# Redesigning a nanobody against hydroxyacylglutathione hydrolase

Target, hydroxyacylglutathione hydrolase: MRLTALPAFEDNYIWALVAADGRAVIVDPGQAEPVFAAAEREGFTPSAVLLTHHHADHIGGVAALQQRWPDLELFGPADERSPADARQVGQGERLTLLGMGFEVLEVPGHTRSHIAFVTDEHLFSGDTLFSLGCGRMFEGTAPQMFDSLQRLASLPGETLVCCGHEYTLANASFALHVDPTNAALQRRQQEAQAMRQAARPTLPISLKSELATNPFLRTSSSEIRAAAAARASCALSSDVDVFAELRRWKDEFRA

Starting nanobody, numbered sequentially along its chain: QVQLVESGGGSVQAGGSLRLSCAASGQTSNILTVGWFRQAPGKEREGVAALFRAADYTYYADSVKGRFTVSLDNAKNTVYLQMNSLKPEDTALYYCAASQGSLDNVYELEERGYWGQGTQVTVSA

In silico complex, binder last:
């Protein structure tokens, strides 16, 4: 199996897992054209699509992919806004695609029905967990998003996070504002800067790296708790309250 | 590249209505975020309303909620701002902005968007 990140729109990634026989699993194809181009260039054939959530920049290419490859299998959340012919999958469901096992985790917060797909090596987190950040809560609450992120954070540290967007540098600006003396974060920002200057993806990234750097996964850190409490102008007694303050702060943050 | 041209500005009495238009041209396929900003003389530019199309979410500044409505005509690649119950404090230069990115808030749209040249709205007491 070979993993490839396919750029789409301004900052989306479509993920492709390509088996040795040339069949591929495609994650969150918001556009079909990047998949068409990669399939031709690399000689793979999509056989399945995994959808983390219903947002247009994650599902927008599905119809064109189905027209090009009529035998394509679709899997997505239990949500009426997802493609109607997708098989709805939920918490704890296991899929075998291309001889590889995928486990489904429900991770509401960004959307009410958001799911993630986990293999032995990869986490396809969509817009729930980014490098150095997390998704905005369009349909969820802070306790929901926090629980979802904690569920992802409990995966093995070597798991590679394959998220939906190239947000690492923008997220690093906020993260360094909150946690400026974190050396691992400083190094991650410098590495991501060099990658972007060379037009390279900053993803995938290990979960271990995110646990050391991502402020939304570090709400128990005394430095992050202090920064959040200062921002809120009051004591914050729980990790969920720290998380909620960080999310509100980032929503209003100007770099 | 995306080019944006605003129109529909003008003068109106307090309590009146105006409809602003923003025509997009160039590489307009896959625009995911559109919005309106305004800048009154001597003040900082502020986000007024935005459509986050990927998330099917609409943002309004508190000062305009219930009075302003943003919409998009996909066939014409035109963004509208319907402004009702106008007040003198709505007097400003109004800008349209758009992005092909799936942005999370108006500050990202302000930083990363393509911009129009603006259209003046003047509301008399």
């Amino acid at each position: 199996m070979r993993l490839t990140a396919l750029p789409a729109f301004e900052d989306n990634y479509i993920w492709a897992l390509v088996a040795a026989d040339g069949r591929a699993v495609i994650v969150d194809p918001g556009q079909a054209e990047p998949v068409f181009a990669a399939a031709e260039r690399e000689g793979f054939t999509p056989s399945a699509v995994l959808l983390t959530h219903h947002h247009a920049d994650h599902i927008g290419g599905v119809a064109a992919l189905q027209q090009r490859w009529p035998d394509l299998e679709l899997f997505g959340p239990a949500d009426e806004r997802s493609p109607a012919d997708a098989r709805q999958v939920g918490q704890g469901e296991r899929l075998t695609l291309l001889g590889m096992g995928f486990e489904v985790l429900e991770v509401p917060g960004h959307t009410r029905s958001h799911i993630a797909f986990v293999t032995d090596e990869h986490l396809f987190s969509g817009d729930t967990l980014f490098s150095l950040g997390c998704g905005r809560m369009f349909e969820g609450t802070a306790p929901q998003m926090f629980d979802s992120l904690q569920r992802l954070a409990s995966l093995p540290g070597e798991t590679l996070v394959c998220c939906g967007h190239e947000y690492t540098l923008a997220n690093a600006s906020f993260a360094l504002h909150v946690d400026p003396t974190n050396a691992a974060l400083q190094r991650r920002q410098q590495e991501a800067q060099a990658m972007r200057q060379a037009a390279r993806p900053t993803l995938p990234i290990s979960l271990k790296s995110e646990l050391a750097t991502n402020p939304f996964l570090r709400t128990s850190s005394s430095e992050i708790r202090a920064a959040a409490a200062a921002r809120a102008s009051c004591a914050l007694s729980s990790d969920v309250d720290v998380f909620a303050e960080l999310r509100r702060w980032k929503d209003e943050f100007r770099a | 590249q995306v080019q944006l041209v605003e129109s529909g500005g003008g003068s109106v009495q307090a309590g009146g209505s105006l409809r602003l238009s923003c025509a997009a041209s160039g590489q307009t396929s896959n625009i995911l975020t559109v919005g309106w900003f305004r800048q009154a003389p001597g003040k900082e530019r502020e986000g007024v309303a935005a459509l986050f199309r990927a998330a099917d979410y609409t943002y309004y500044a508190d000062s305009v909620k219930g009075r302003f409505t943003v919409s998009l005509d996909n066939a014409k690649n035109t963004v509208y701002l319907q402004m009702n119950s106008l007040k003198p404090e709505d007097t400003a230069l109004y800008y349209c902005a758009a992005s092909q990115g799936s942005l999370d808030n108006v500050y990202e749209l302000e930083e990363r968007g393509y911009w129009g040249q603006g259209t003046q709205v003047t509301v008399s007491a």

Binding was never measured; all structures and outcomes here are computational predictions.

## 1. Positions 101 and 103

The first step changed the nanobody's CDR3: G to D at position 101 and L to Y at position 103. The G101 backbone hydrogen-bonded to target E10, while L103 grazed target D11 and Y167.

Computed binding went down sharply, and no reliable pose emerged. A carboxylate beside the target's acidic E10 and D11 may have been repelled, though the bulkier tyrosine could also have contributed.

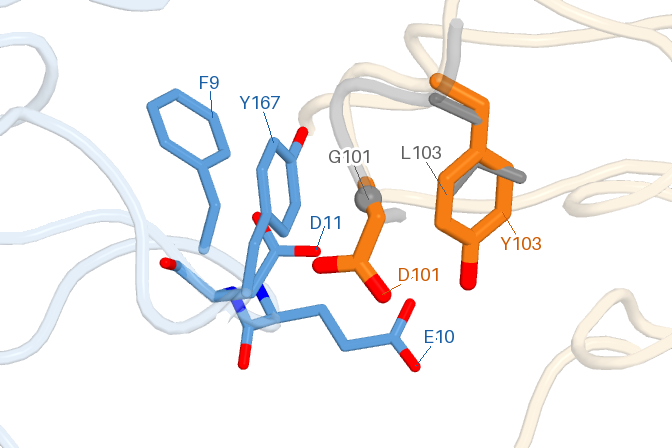
G to D at position 101 and L to Y at position 103, overlaid on the earlier pose near target F9, E10, D11 and Y167, with old side chains gray, new ones orange and target residues blue. Here and below, any dashes link polar atoms that lie close in one sampled model; some don't hold up in repeat predictions, and the text doesn't count them.

## 2. Positions 54 and 55

In CDR2, the mutations were A to H at position 54 and A to M at position 55. A54 paired its backbone with target A56 and leaned on target D57; A55 lay against target H55 and F138.

The variant was predicted to bind worse and could not be placed confidently. These close-fitting alanines may have left little room for larger groups.

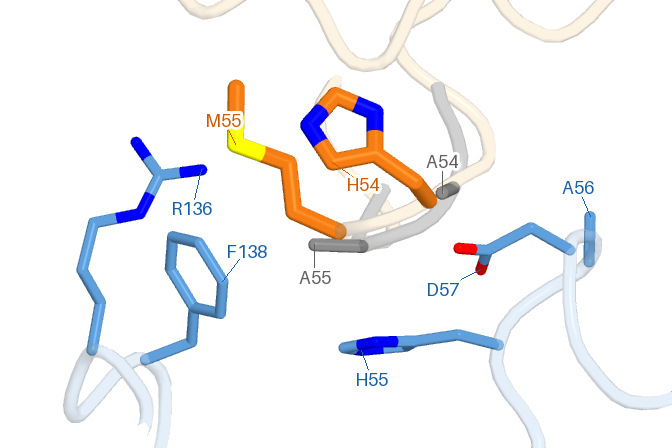
A to H at position 54 and A to M at position 55, with target H55, A56, D57, R136 and F138.

## 3. Positions 102 and 107

This CDR3 step combined S to R at position 102 with Y to L at position 107. S102 hydrogen-bonded to target D57 and, through its backbone, to Y167. Y107 rested on target E252 and R254.

The pair was predicted to improve binding and was carried forward. R102 reached into a polar pocket, forming salt bridges with target D57 and D127, hydrogen-bonding to H55 and H110, and lying against H165. L107 kept only target R254. A long cation meeting buried acids was the likelier source of the gain, although it was not tested alone.

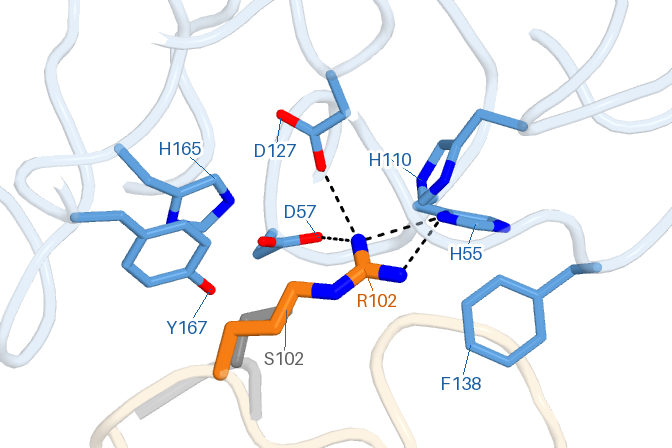
S to R at position 102, with target H55, D57, H110, D127, F138, H165 and Y167.

## 4. Positions 53 and 104

Next came R to S at position 53 in CDR2 and D to S at position 104 in CDR3. R53 only brushed target A56. D104 made a backbone hydrogen bond to target R136 and sat against R136 and F138.

These mutations were expected to hurt badly, and no dependable pose remained. Losing an acid beside the target's arginine was one plausible cause.

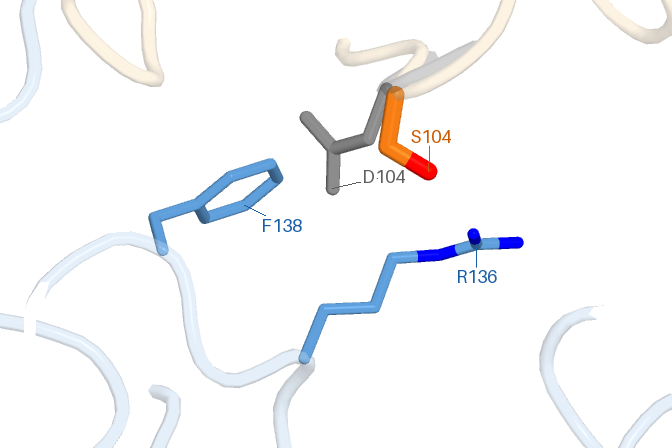
D to S at position 104, with target R136 and F138.

## 5. Positions 102 and 111

The mutations were R to G at position 102 and E to R at position 111. R102 occupied the pocket around target D57 and D127; E111 lay at the edge of target R254.

Computed binding fell far below the best design so far, with no trustworthy pose. Emptying the pocket and bringing a positive charge near target R254 could each have mattered.

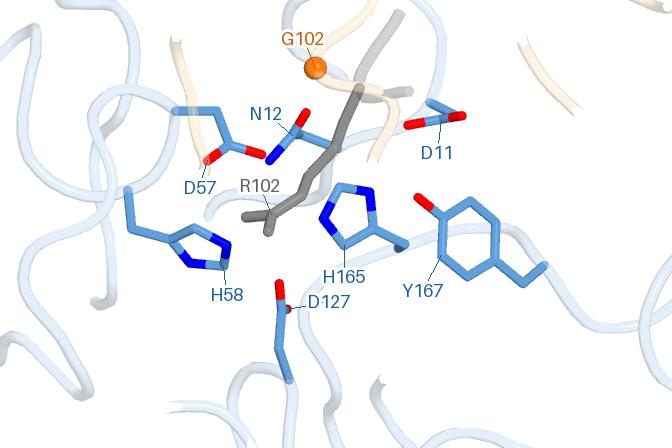
R to G at position 102, with target D11, N12, D57, H58, D127, H165 and Y167.

## 6. Positions 100 and 107

This step paired Q to G at position 100 with L to Y at position 107, restoring the original tyrosine. Q100 lay against target E10, and L107 against target R254.

The result was predicted to bind better and became the best design so far. The G100 backbone hydrogen-bonded to target E10, including its main chain, while Y107 stayed on R254. Glycine probably let the loop approach more closely, but the tyrosine may have shared the credit.

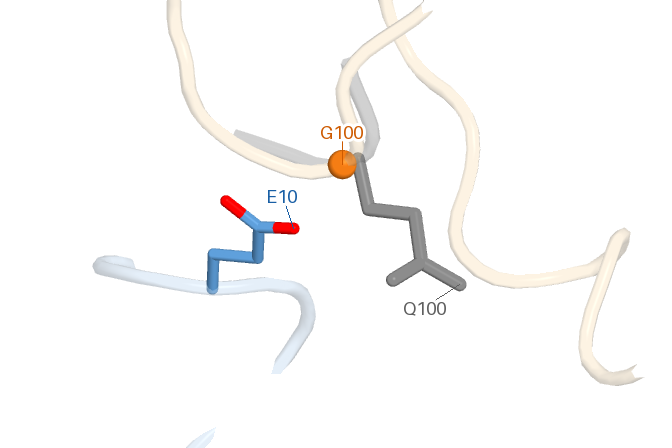
Q to G at position 100, with target E10.

## 7. Positions 53 and 54

CDR2 received R to W at position 53 and A to Y at position 54. R53 skimmed target A56, while A54 bonded to that residue's backbone and touched target D57.

The aromatics were predicted to impair binding. W53 found no lasting partner, and Y54 settled on target H55 without the backbone bond. As in step 2, position 54 seemed to prefer a small residue.

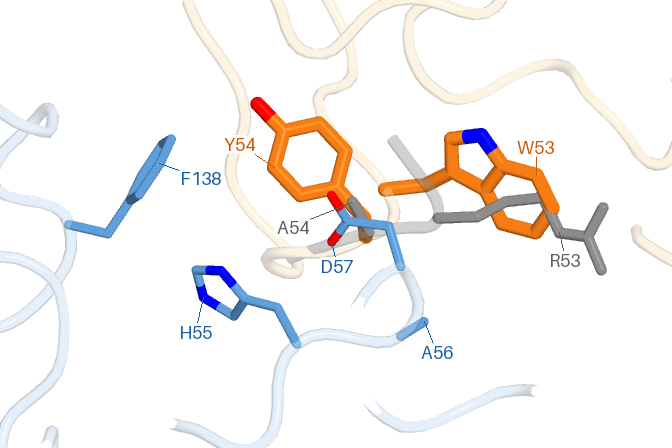
A to Y at position 54 and R to W at position 53, with target H55, A56, D57 and F138.

## 8. Position 52

A single CDR2 mutation followed, F to W at position 52. F52 had no consistent contact with the target.

Computed binding went up substantially, and the mutation was kept. W52 lay against target R136 and F138, and the pose shifted: nanobody Y57 met target F138, and the backbone of framework R45 bonded to target R254. The larger indole probably spanned a gap that phenylalanine could not, offering a face suited to both arginine and an aromatic ring.

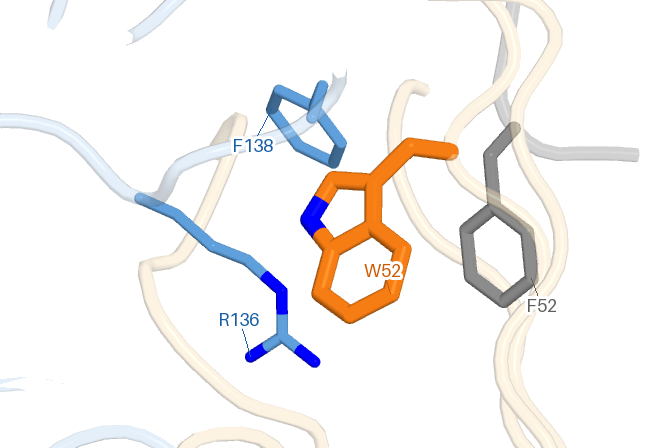
F to W at position 52, with target R136 and F138.

## 9. Positions 110 and 111

Late in CDR3, the step made E to A at position 110 and E to D at position 111. E110 formed a salt bridge with target R254; E111 grazed target A255.

Predicted binding was essentially unchanged, and neither mutation was kept. Both new residues lacked steady target contacts, but nanobody Y107 gained a hydrogen bond to target R254, perhaps offsetting the lost bridge.

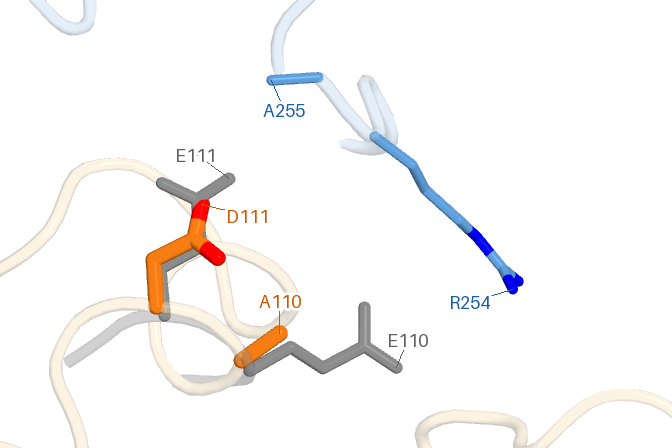
E to A at position 110 and E to D at position 111, with target R254 and A255.

## 10. Positions 101 and 103

The mutations were G to A at position 101 and L to G at position 103. Their backbones hydrogen-bonded to target E10 and Y167, respectively.

Computed binding held level, so the best design so far stood. A101 touched target D11, and the G103 backbone bonded to target D11 and Y167. Set against step 1, this suggested that small, neutral residues were tolerated here.

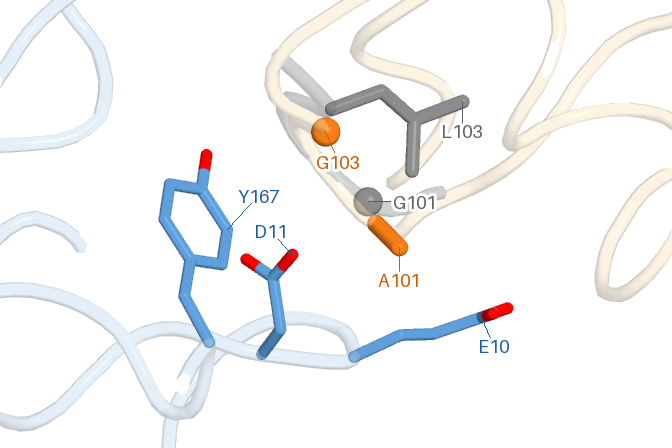
L to G at position 103 and G to A at position 101, with target E10, D11 and Y167.

## 11. Positions 52 and 59

This step combined W to F at position 52 with Y to W at position 59. W52 covered target R136 and F138, while Y59 scarcely reached R136.

The combination was expected to hurt. F52 touched target R136 but lost F138, and W59 remained peripheral. In light of step 8, the smaller ring at 52 was the likely cause.

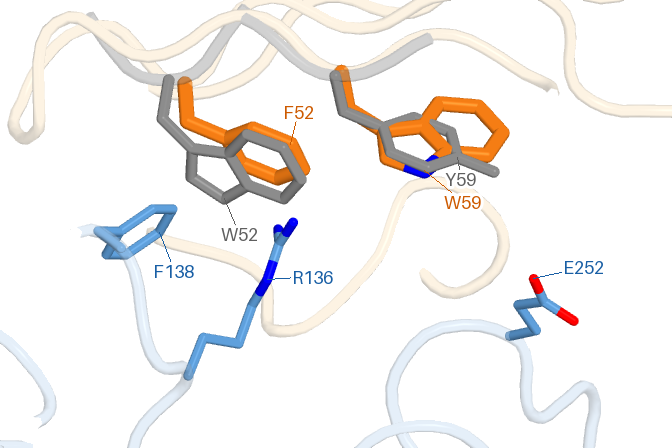
W to F at position 52 and Y to W at position 59, with target R136, F138 and E252.

## 12. Positions 52 and 100

Here W to F at position 52 accompanied G to R at position 100. W52 rested on target R136 and F138, and the G100 backbone bonded to target E10.

The variant was predicted to bind much worse. F52 lost steady contact, and R100 lay against target E10 with neither the backbone bonds nor a salt bridge. Backbone access seemed to matter more there than opposite charge, although losing the tryptophan probably explained part of the drop.

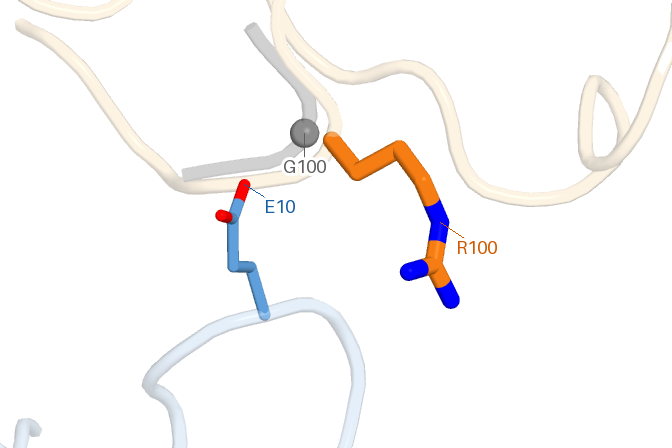
G to R at position 100, with target E10.

## 13. Position 104

The only mutation was D to G at position 104. In the current pose, D104 formed salt bridges with target R247 and K250, sat near the like-charged D251, and bonded through its backbone to R136.

Computed binding went down. G104 kept the backbone bond but lost the salt bridges, suggesting that the carboxylate was worthwhile despite the neighbouring acid.

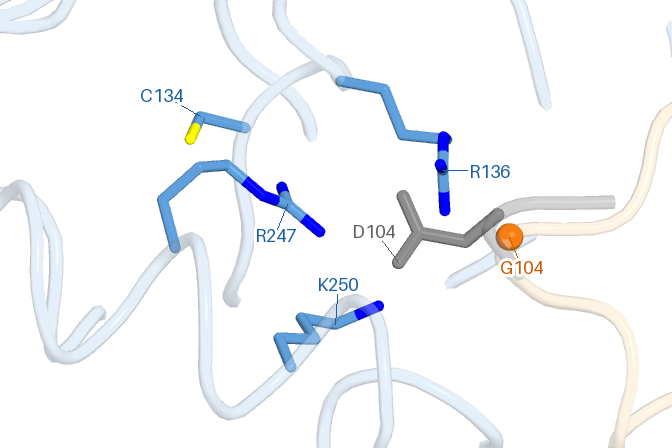
D to G at position 104, with target C134, R136, R247 and K250.

## 14. Positions 102 and 104

The step made R to N at position 102 and D to Y at position 104. R102 bridged to target D127, hydrogen-bonded to H110 and Y167, and lay against F138 and H165. D104 paired with target R247 and K250.

Together they were predicted to impair binding severely. N102 reached target D57 and H165, and Y104 rested on R136 with its backbone bond intact. Neither made a salt bridge, which probably accounted for much of the loss.

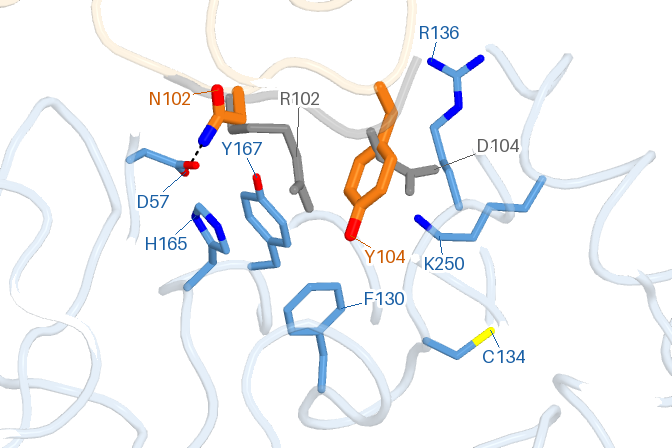
R to N at position 102 and D to Y at position 104, with target D57, F130, C134, R136, H165, Y167 and K250.

## 15. Positions 57 and 102

The mutations were Y to R at position 57 in CDR2 and R to G at position 102. Y57 lay on target F138, and R102 filled the pocket at target D127.

Predicted binding stayed about the same, and the variant was not adopted. R57 kept target F138 and gained a salt bridge with E139, though it approached the like-charged R81. G102 made only a backbone bond to target D11. The new bridge, or the W52 absent in step 5, may have made the empty pocket tolerable.

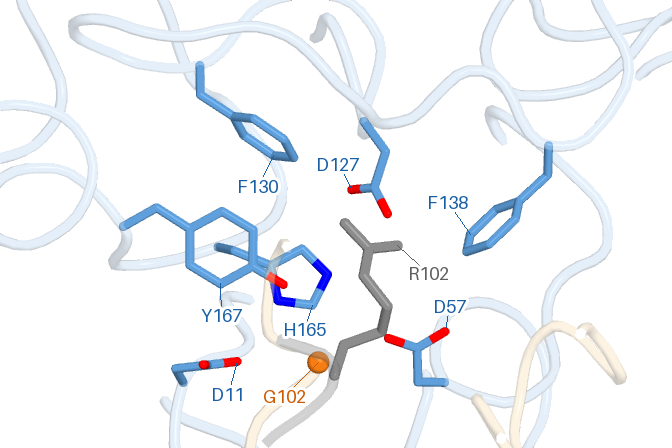
R to G at position 102, with target D11, D57, D127, F130, F138, H165 and Y167.

## The best design overall

The design from step 8 carried W52, G100 and R102. It had a confidently modelled interface and was predicted to bind far better than the start.

Final sequence: QVQLVESGGGSVQAGGSLRLSCAASGQTSNILTVGWFRQAPGKEREGVAALWRAADYTYYADSVKGRFTVSLDNAKNTVYLQMNSLKPEDTALYYCAASGGRLDNVYELEERGYWGQGTQVTVSA

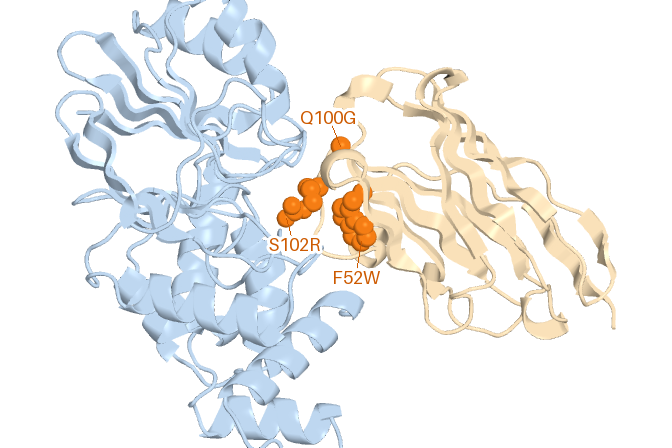
The final complex, with the target pale blue, the nanobody pale orange and the side chains that differ from the start as orange spheres.

## What this target wants

The predictions favored tryptophan at nanobody position 52, against target R136 and F138, and aspartate at 104, facing target R247 and K250. Single mutations supported both. They also favored glycine at 100 for backbone bonding to target E10, small neutral residues at 101, and alanines at 54 and 55. Arginine at 102 suited the pocket at target D127, although one combination managed without it.

Elsewhere on the nanobody, N30 and L32 covered target F9, R112 paired with target E10 and D11, and Y107 lay on target E252 and R254; the E110 salt bridge appeared dispensable. The predictions argued against shrinking W52 or removing the charge at 104 and, less directly, against bulk at 54, 55 or 100 and an acid at 101.